# A minibinder against a bacterial DUF1643 domain-containing protein

Target sequence: MARAEELRALEPASGAVISDCGLYRYRLWRRWGAGPTCVFIMLNPSTADAKQDDPTIRRCIGFAKREGCGGLVVANLFAYRATSPKDMKAASDPVGPKNDEHLRWCADLATGPVIAGWGTHGSFMGRAAVVRRMLSGRISHLGLTAAGEPRHPLYLKGDAILRALAAEKEGESDAP

Starting binder, 79 residues: QLTDEEKDDYFSQALLYALREFKENGKDKLKGIDFSKINLELYDLDEVDDEELSEEELEEIMKELKKNFDPEEFIKKNQ

Predicted structure:
């Protein structure tokens, strides 16, 4: 993706792509400088995605800055806006009809790292496995849960080490 | 003076500590935590996982931290 197109995608410096029905947020972004664009892939957006950054968004910005980036895009395994994983799991279409298109677009946009932080709920509907394969070789993480899912940024220390996320968890692809 | 990133890092460490205390000792221990007296470096916080807590429990922990944890005061009292 051309650099000019990348920078236009983060204009204005704070924004989001929300579906016309309001149920889905496909992307959220922040820009504070001229450096590379970091992408975080999270579980799902909260309904509180006002222009003020919540603790999760602030933490993502901090890690993006640590990696030398000047911008952040947040994408999600599930685009459905909910304050809890329980409510997200109850939705009739938690992924959202355009979410795979937006995920691929965000990965193409990134000139900095693409970092997963979706947590153990990411395994719901096999969704984490789908995205690991769809973006194979393009995703990193800052730590894994005991279940082998990338940890949520709020539960990471600032010295967490960036590592490649495998396209499949150990044992997932080995059908008998 | 702490940067915003350093404040957020200490918040994350305090959050991990509170999660550990909740899992080991129950939610009543959250209200008694004096963060100014805790050396977070003594605890293996990398093994703490949020999956074992309900969303209501996590919200309660976040409320207690916002009310009782000040990273500037924490660093001043522990250095």
């Amino acid at each position: 993706m051309a650099r000019a197109e990348e920078l236009r995608a983060l204009e204005p410096a704070s924004g989001a792509v929300i579906s016309d029905c309001g149920l889905y947020r496909y992307r959220l972004w922040r820009r504070w400088g001229a450096g590379p664009t970091c992408v975080f892939i999270m579980l799902n957006p909260s309904t509180a995605d006002a222009k003020q950054d919540d603790p999760t968004i602030r933490r993502c910005i901090g890690f993006a800055k640590r990696e030398g980036c000047g911008g952040l895009v947040v994408a999600n395994l599930f685009a459905y806006r909910a304050t809890s994983p329980k409510d997200m799991k109850a939705a009739s279409d938690p992924v959202g009809p355009k979410n795979d298109e937006h995920l691929r677009w965000c990965a193409d946009l990134a000139t900095g790292p693409v970092i997963a932080g979706w947590g153990t709920h990411g395994s719901f509907m096999g969704r984490a496995a789908v995205v690991r394969r769809m973006l194979s070789g393009r995703i990193s993480h800052l730590g894994l849960t005991a279940a082998g899912e990338p940890r949520h940024p709020l539960y990471l220390k600032g010295d967490a080490i960036l590592r490649a996320l495998a396209a499949e968890k150990e044992g997932e692809s080995d059908a008998p | 003076q702490l940067t915003d990133e350093e404040k957020d890092d200490y918040f994350s460490q305090a959050l991990l500590y509170a999660l550990r205390e909740f899992k080991e000792n129950g939610k009543d221990k959250l209200k008694g935590i004096d963060f100014s007296k805790i050396n977070l470096e003594l605890y293996d916080l990398d093994e703490v996982d949020d999956e074992e807590l309900s969303e209501e429990e996590l919200e309660e922990i976040m409320k207690e931290l916002k009310k009782n944890f000040d990273p500037e005061e924490f660093i001043k009292k522990n250095q």

The binder lays its first helix along a basic stretch of the target. Its Glu5, Asp8 and Asp9 pair with target Lys65, Arg58 and Arg59, while its Leu15, Leu16 and Leu19 gather around target Tyr155. An acidic binder loop runs past target Arg151 and Lys157, and the third helix reaches target Pro85.

All structures and changes in binding here are computed, and none has been confirmed by measurement. Each trial alters the parent, the best design so far. Changed residues are always the binder's.

## The loop and its neighboring helices

Trial 1 changes Glu51 to Leu and Glu55 to Asn. Binding to the target is predicted to be impaired. Leu51 gives up the contact with target Thr120. Glu55 lay against target Ser84 and Pro85 and hydrogen-bonded to the Lys86 backbone, whereas the shorter Asn only grazes the region around Ser46 and Ala82. Lost reach may contribute, and the parent stays.

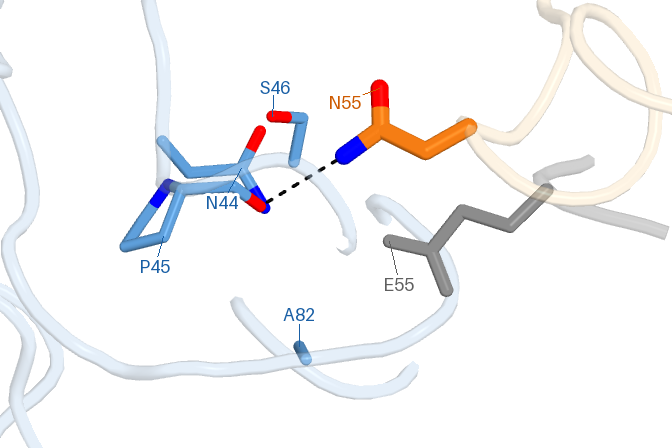
Glu55 to Asn near target Asn44, Ser46 and Ala82, with the old binder laid onto the new pose, the old side chain gray, the new one orange and target residues blue. Here and below, any dashes link polar atoms that lie close in one sampled model; a bond that most other predictions lack is treated as absent in the text.

Trial 2 changes Leu15 to Val and Asp50 to Ile. We'd expect binding far weaker than the parent's. Ile50 extends its contact from target Tyr155 to His152 and Leu154, but the smaller Val15 loses Leu's packing against Leu154 and Tyr155. The pose shifts, and binder Asp46 loses its salt bridge to target Lys157. Both changes are dropped.

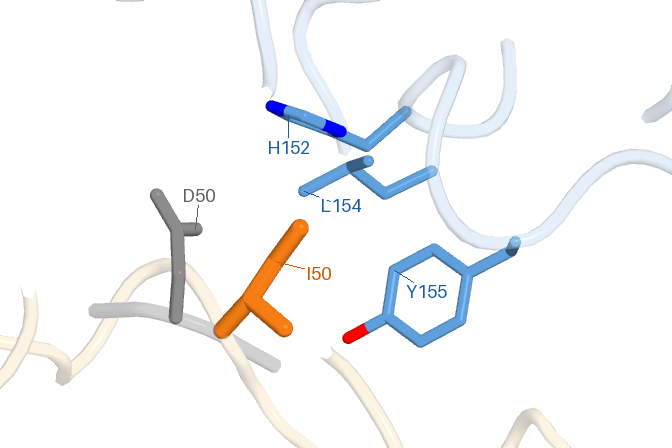
Asp50 to Ile beside target His152, Leu154 and Tyr155, with the old binder laid onto the new pose.

Trial 3 changes Leu19 to Met and Leu58 to Gln. Binding is expected to increase. Met19 rests on target Tyr155 as Leu did, and Gln58 turns a glancing contact with that tyrosine into a hydrogen bond. Either the flexible methionine or the new bond could account for the gain. This variant becomes the parent.

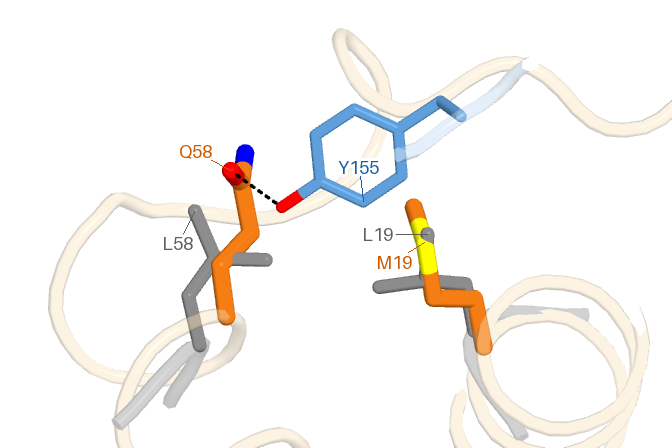
Leu19 to Met and Leu58 to Gln around target Tyr155.

Trial 4 changes Asp9 to Glu and Glu51 to Phe. Predicted binding is severely impaired, and no reliable pose emerges. In the parent, Asp9 holds both target Arg59 and the Gly158 backbone, and Glu51 touches target Thr120. A longer acid may not fit the first arrangement, or a bulky ring the second. The parent stays.

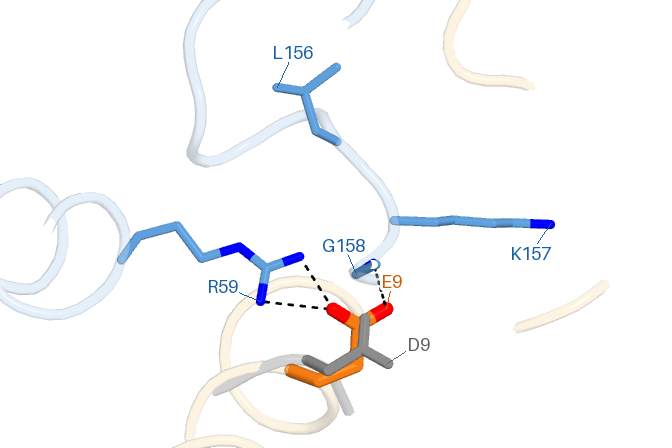
Asp9 to Glu near target Arg59, Lys157 and Gly158.

Trial 5 changes Glu55 to Phe and Gln58 to Val. We'd expect stronger binding than the parent's. Phe55 gives up contact with target Lys86 but stays against Ser84 and Pro85, and proline is a good partner for an aromatic ring. Val58 swaps the hydrogen bond to target Tyr155 for nonpolar contact. Hydrophobic packing plausibly outweighs the lost bonds, and both changes are carried forward.

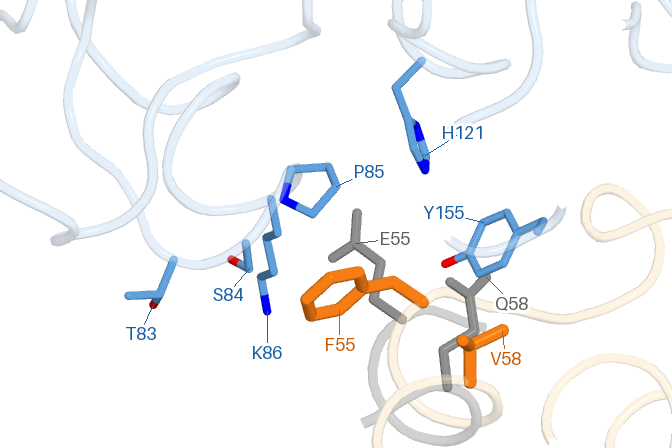
Glu55 to Phe and Gln58 to Val, with target Ser84, Pro85, Lys86 and Tyr155.

## Around target Arg151, Leu154 and Pro85

Trial 6 changes Ser12 to Ala and Asp46 to Glu. Binding is expected to fall sharply. Ala12 still touches target Arg59 but lacks the hydroxyl that bonded to it and to the Leu154 backbone. Glu46 keeps its charge yet loses the salt bridge to target Lys157, merely brushing Arg151. Precise polar geometry seems to matter, and neither change is kept.

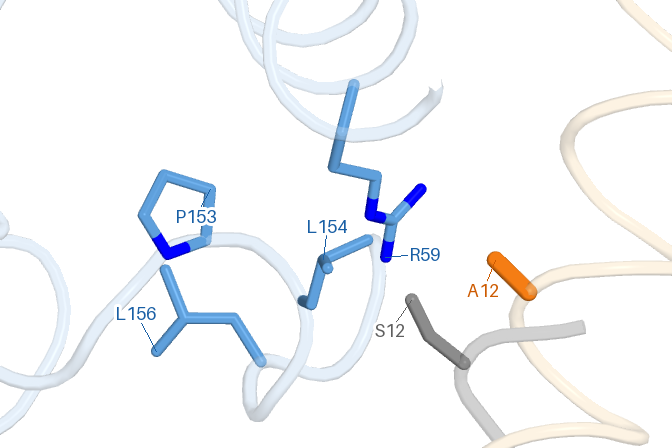
Ser12 to Ala beside target Arg59, Pro153 and Leu154.

Trial 7 changes Leu15 to Glu and Phe55 to Lys. Modelled binding is greatly impaired, with no trustworthy pose. Both changes put charge where the parent packs nonpolar groups, Leu15 on target Leu154 and Tyr155, and Phe55 on target Ser84 and Pro85. Burying those charges is probably costly. The variant is discarded.

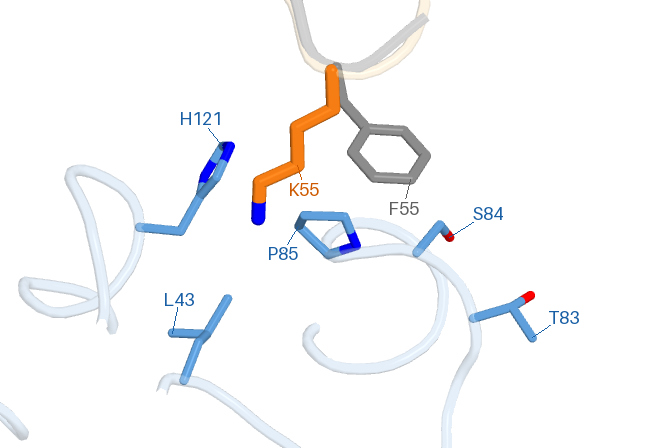
Phe55 to Lys near target Ser84, Pro85 and His121, with the variant laid onto the parent's pose.

Trial 8 changes Val48 to Phe and Asp49 to Glu. We'd expect much weaker binding. Phe48 keeps the backbone hydrogen bond to target Arg151, so its ring adds no evident contact. Glu49 still bonds to the target Ala146 backbone but trades Asp's salt bridge with Arg151 for packing on Thr145 and Ala146. The pose shifts, perhaps to accommodate the larger side chains, and binder Glu5 parts from target Lys65. The parent stays.

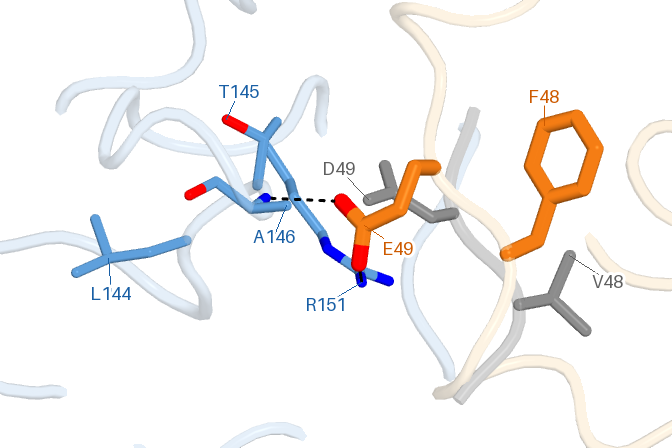
Val48 to Phe and Asp49 to Glu beside target Thr145, Ala146 and Arg151.

Trial 9 changes Asp49 to Glu and Phe55 to Lys. Binding is expected to decrease greatly. Glu49 again misses target Arg151, while Lys55 leaves target Pro85 for Thr83 and the Ala82 backbone. Binder Val58 also comes off target Tyr155. Each change has now appeared in two poor variants, though never alone, and neither is kept.

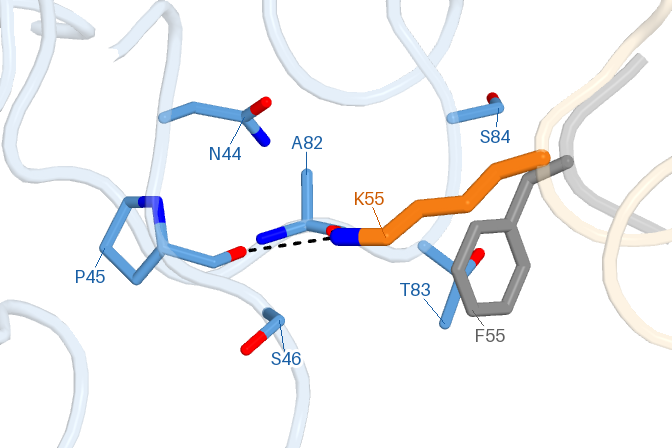
Phe55 to Lys near target Ala82, Thr83 and Ser84, with the old binder laid onto the new pose.

## Around target Tyr155 and Lys157

Trial 10 changes Leu16 to Arg and Leu42 to Gln. Binding is predicted to be badly impaired, and the binder finds no dependable pose. Leu16 sat on target Tyr155, and Arg would bring positive charge near target Arg151 and Lys157. Leu42 has no lasting target contact, so any effect there may run through the binder's own fold. The parent stays.

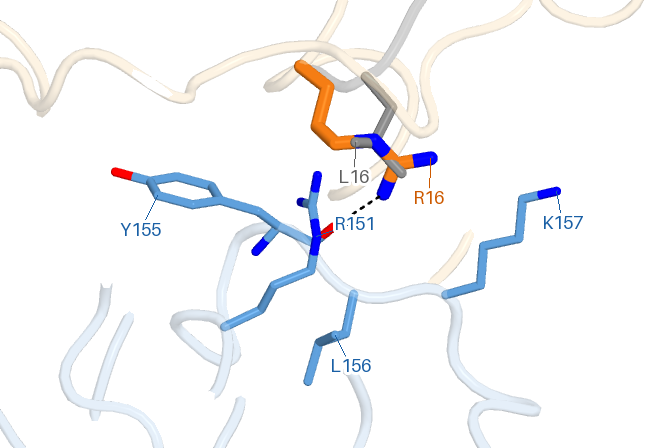
Leu16 to Arg near target Arg151, Tyr155 and Lys157.

Trial 11 changes Leu16 to Met and Val58 back to Leu. We'd expect binding stronger than the parent's. Met16 keeps target Tyr155 and also reaches Leu156 and Lys157, suggesting that a long, uncharged, flexible chain suits this spot. Leu58 lies against Tyr155 as Val did. In the binder loop, Asp50 exchanges a salt bridge with target Arg151 for a bond to the Thr120 backbone, and the Asp46 backbone picks up Arg151. This is the new parent.

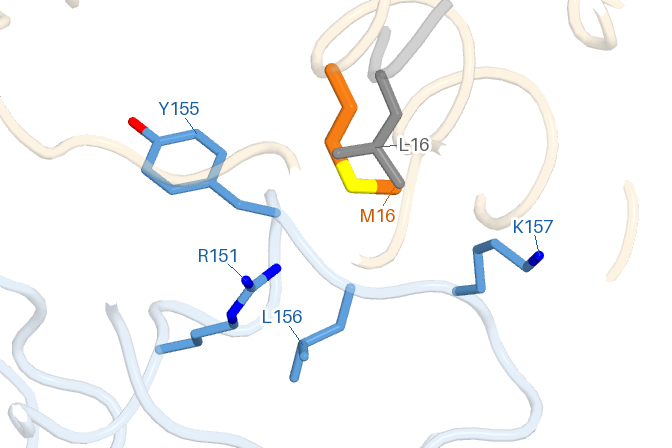
Leu16 to Met beside target Tyr155, Leu156 and Lys157.

Trial 12 changes Met19 to Ile and Glu59 to Asn. Binding is expected to drop steeply. Ile19 still meets target Tyr155, but Asn59 loses Glu's contact with target Pro85. Binder Gln13 and Met16 both come away from target Lys157, so the branched Ile may disturb how the first helix sits. Both changes are dropped.

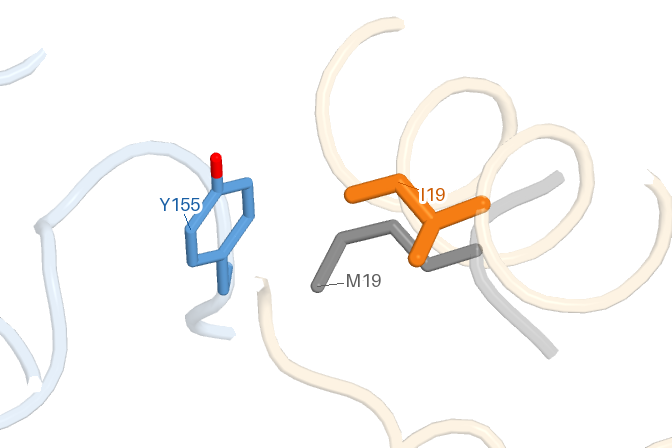
Met19 to Ile against target Tyr155.

Trial 13 changes Asp46 to Trp and Asp50 to Gln. Predicted binding is heavily impaired, and the pose is uncertain. Asp46 paired with target Lys157, while Asp50 bonded to the target Thr120 backbone and touched Tyr155. Replacing two compact acids with larger neutral groups likely suits this basic surface poorly. The parent stays.

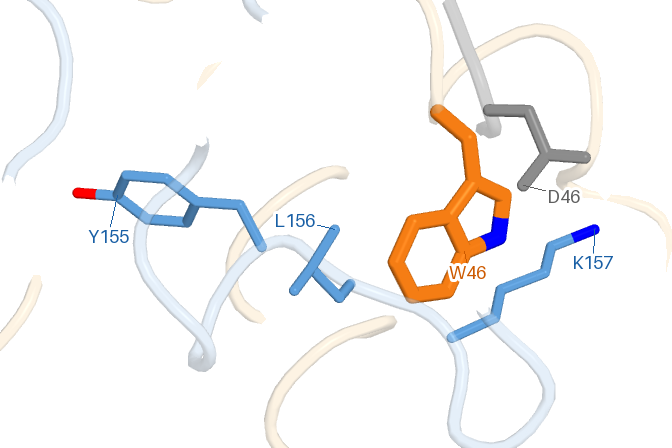
Asp46 to Trp near target Tyr155, Leu156 and Lys157.

Trial 14 changes Leu15 to Phe and Leu45 to Ile. We'd expect far weaker binding. Phe15 keeps Leu's partners, target Leu154 and Tyr155, and position 45 only skims the target before and after. Binder Phe11 gains contacts, while Met16 and Asp46 lose packing on target Lys157. The contacts do not clearly explain so large a loss. Neither change is kept.

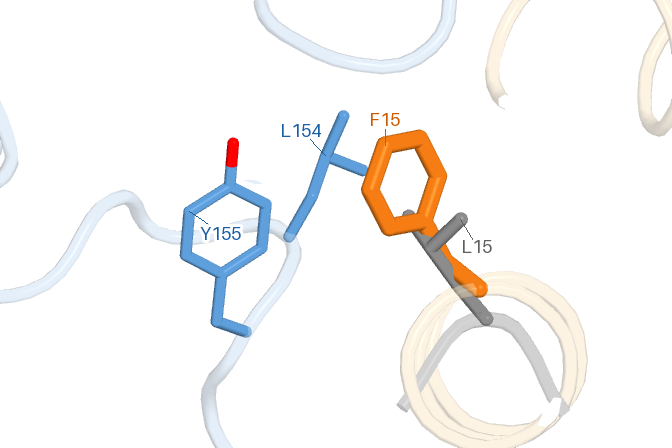
Leu15 to Phe against target Leu154 and Tyr155.

## Along the first helix

Trial 15 changes Glu5 to Tyr and Met16 to Gln. Binding is expected to decrease by a wide margin. Tyr5 gives up the salt bridge to target Lys65 to lie against Gly62, Phe63, Arg66 and Gly158. Gln16 bonds to the target Tyr155 backbone but loses Leu156 and Lys157, and binder Asp46 loses its salt bridge to that lysine. The new contacts apparently cannot replace the charge pairs and methionine packing, so the parent stays.

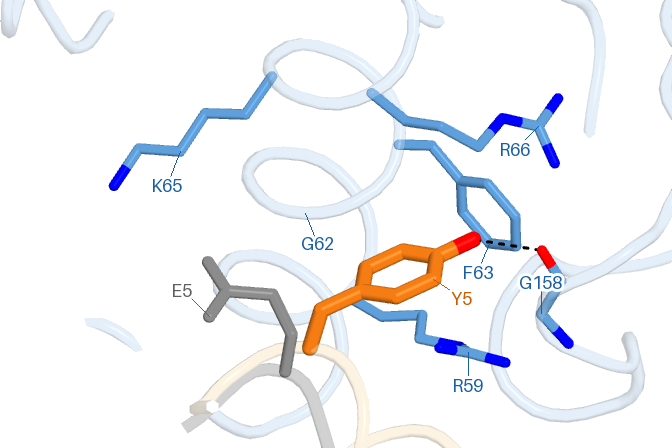
Glu5 to Tyr among target Gly62, Phe63, Lys65, Arg66 and Gly158.

Trial 16 changes Ser12 to Gly and Leu45 to Lys. Modelled binding is severely impaired, with no credible pose. Gly12 removes the hydroxyl linking target Arg59 and Leu154 and may loosen the helix. Lys45 puts positive charge where Leu brushed target Arg151 and Lys157, inviting repulsion. The variant is discarded.

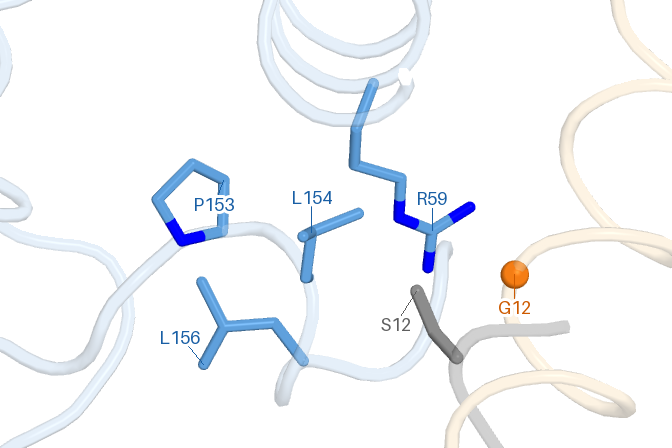
Ser12 to Gly near target Arg59, Pro153 and Leu154.

## The resulting design

The best design comes from trial 11: QLTDEEKDDYFSQALMYAMREFKENGKDKLKGIDFSKINLELYDLDEVDDEELSFEELEEIMKELKKNFDPEEFIKKNQ

It differs from the start by Leu16 to Met, Leu19 to Met and Glu55 to Phe, with position 58 back at Leu. It is predicted to bind far better than the start, with a confidently modelled interface.

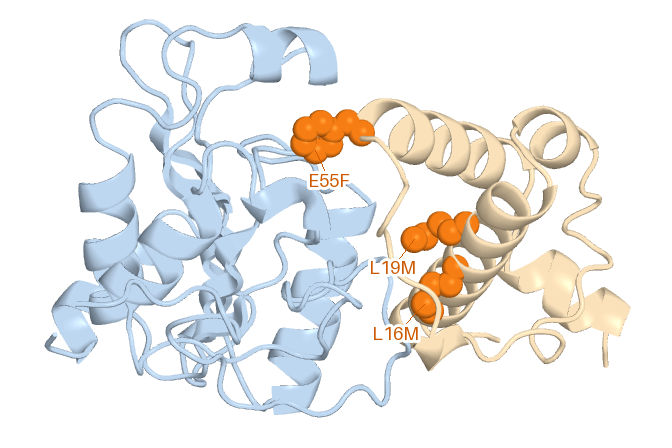
The whole final complex, with the target pale blue, the binder pale orange and side chains that differ from the start as orange spheres.

## What the target wants

Because changes came in pairs, preferences at single positions are inferences. The predictions favor a nonpolar cluster around target Leu154 and Tyr155, built from binder Leu15, Met16, Met19 and Leu58, although position 58 also accepts Gln or Val. They favor Phe at binder position 55, which in the final model nestles among target Leu43, Pro85, Met88, Lys89 and His121.

Around this core, they favor acids at binder positions 5, 8 and 9 facing target Lys65, Arg58 and Arg59, and a serine hydroxyl at 12. The binder loop does best with short aspartates at 46, 49 and 50 and with Glu51, which together engage target Lys157, Thr120 and the Thr145 to Ala147 stretch.

The predictions argue against charge at binder positions 15, 16 and 55, resizing Leu15, removing the Ser12 hydroxyl, lengthening the interface aspartates, and placing positive charge near target Arg151 and Lys157.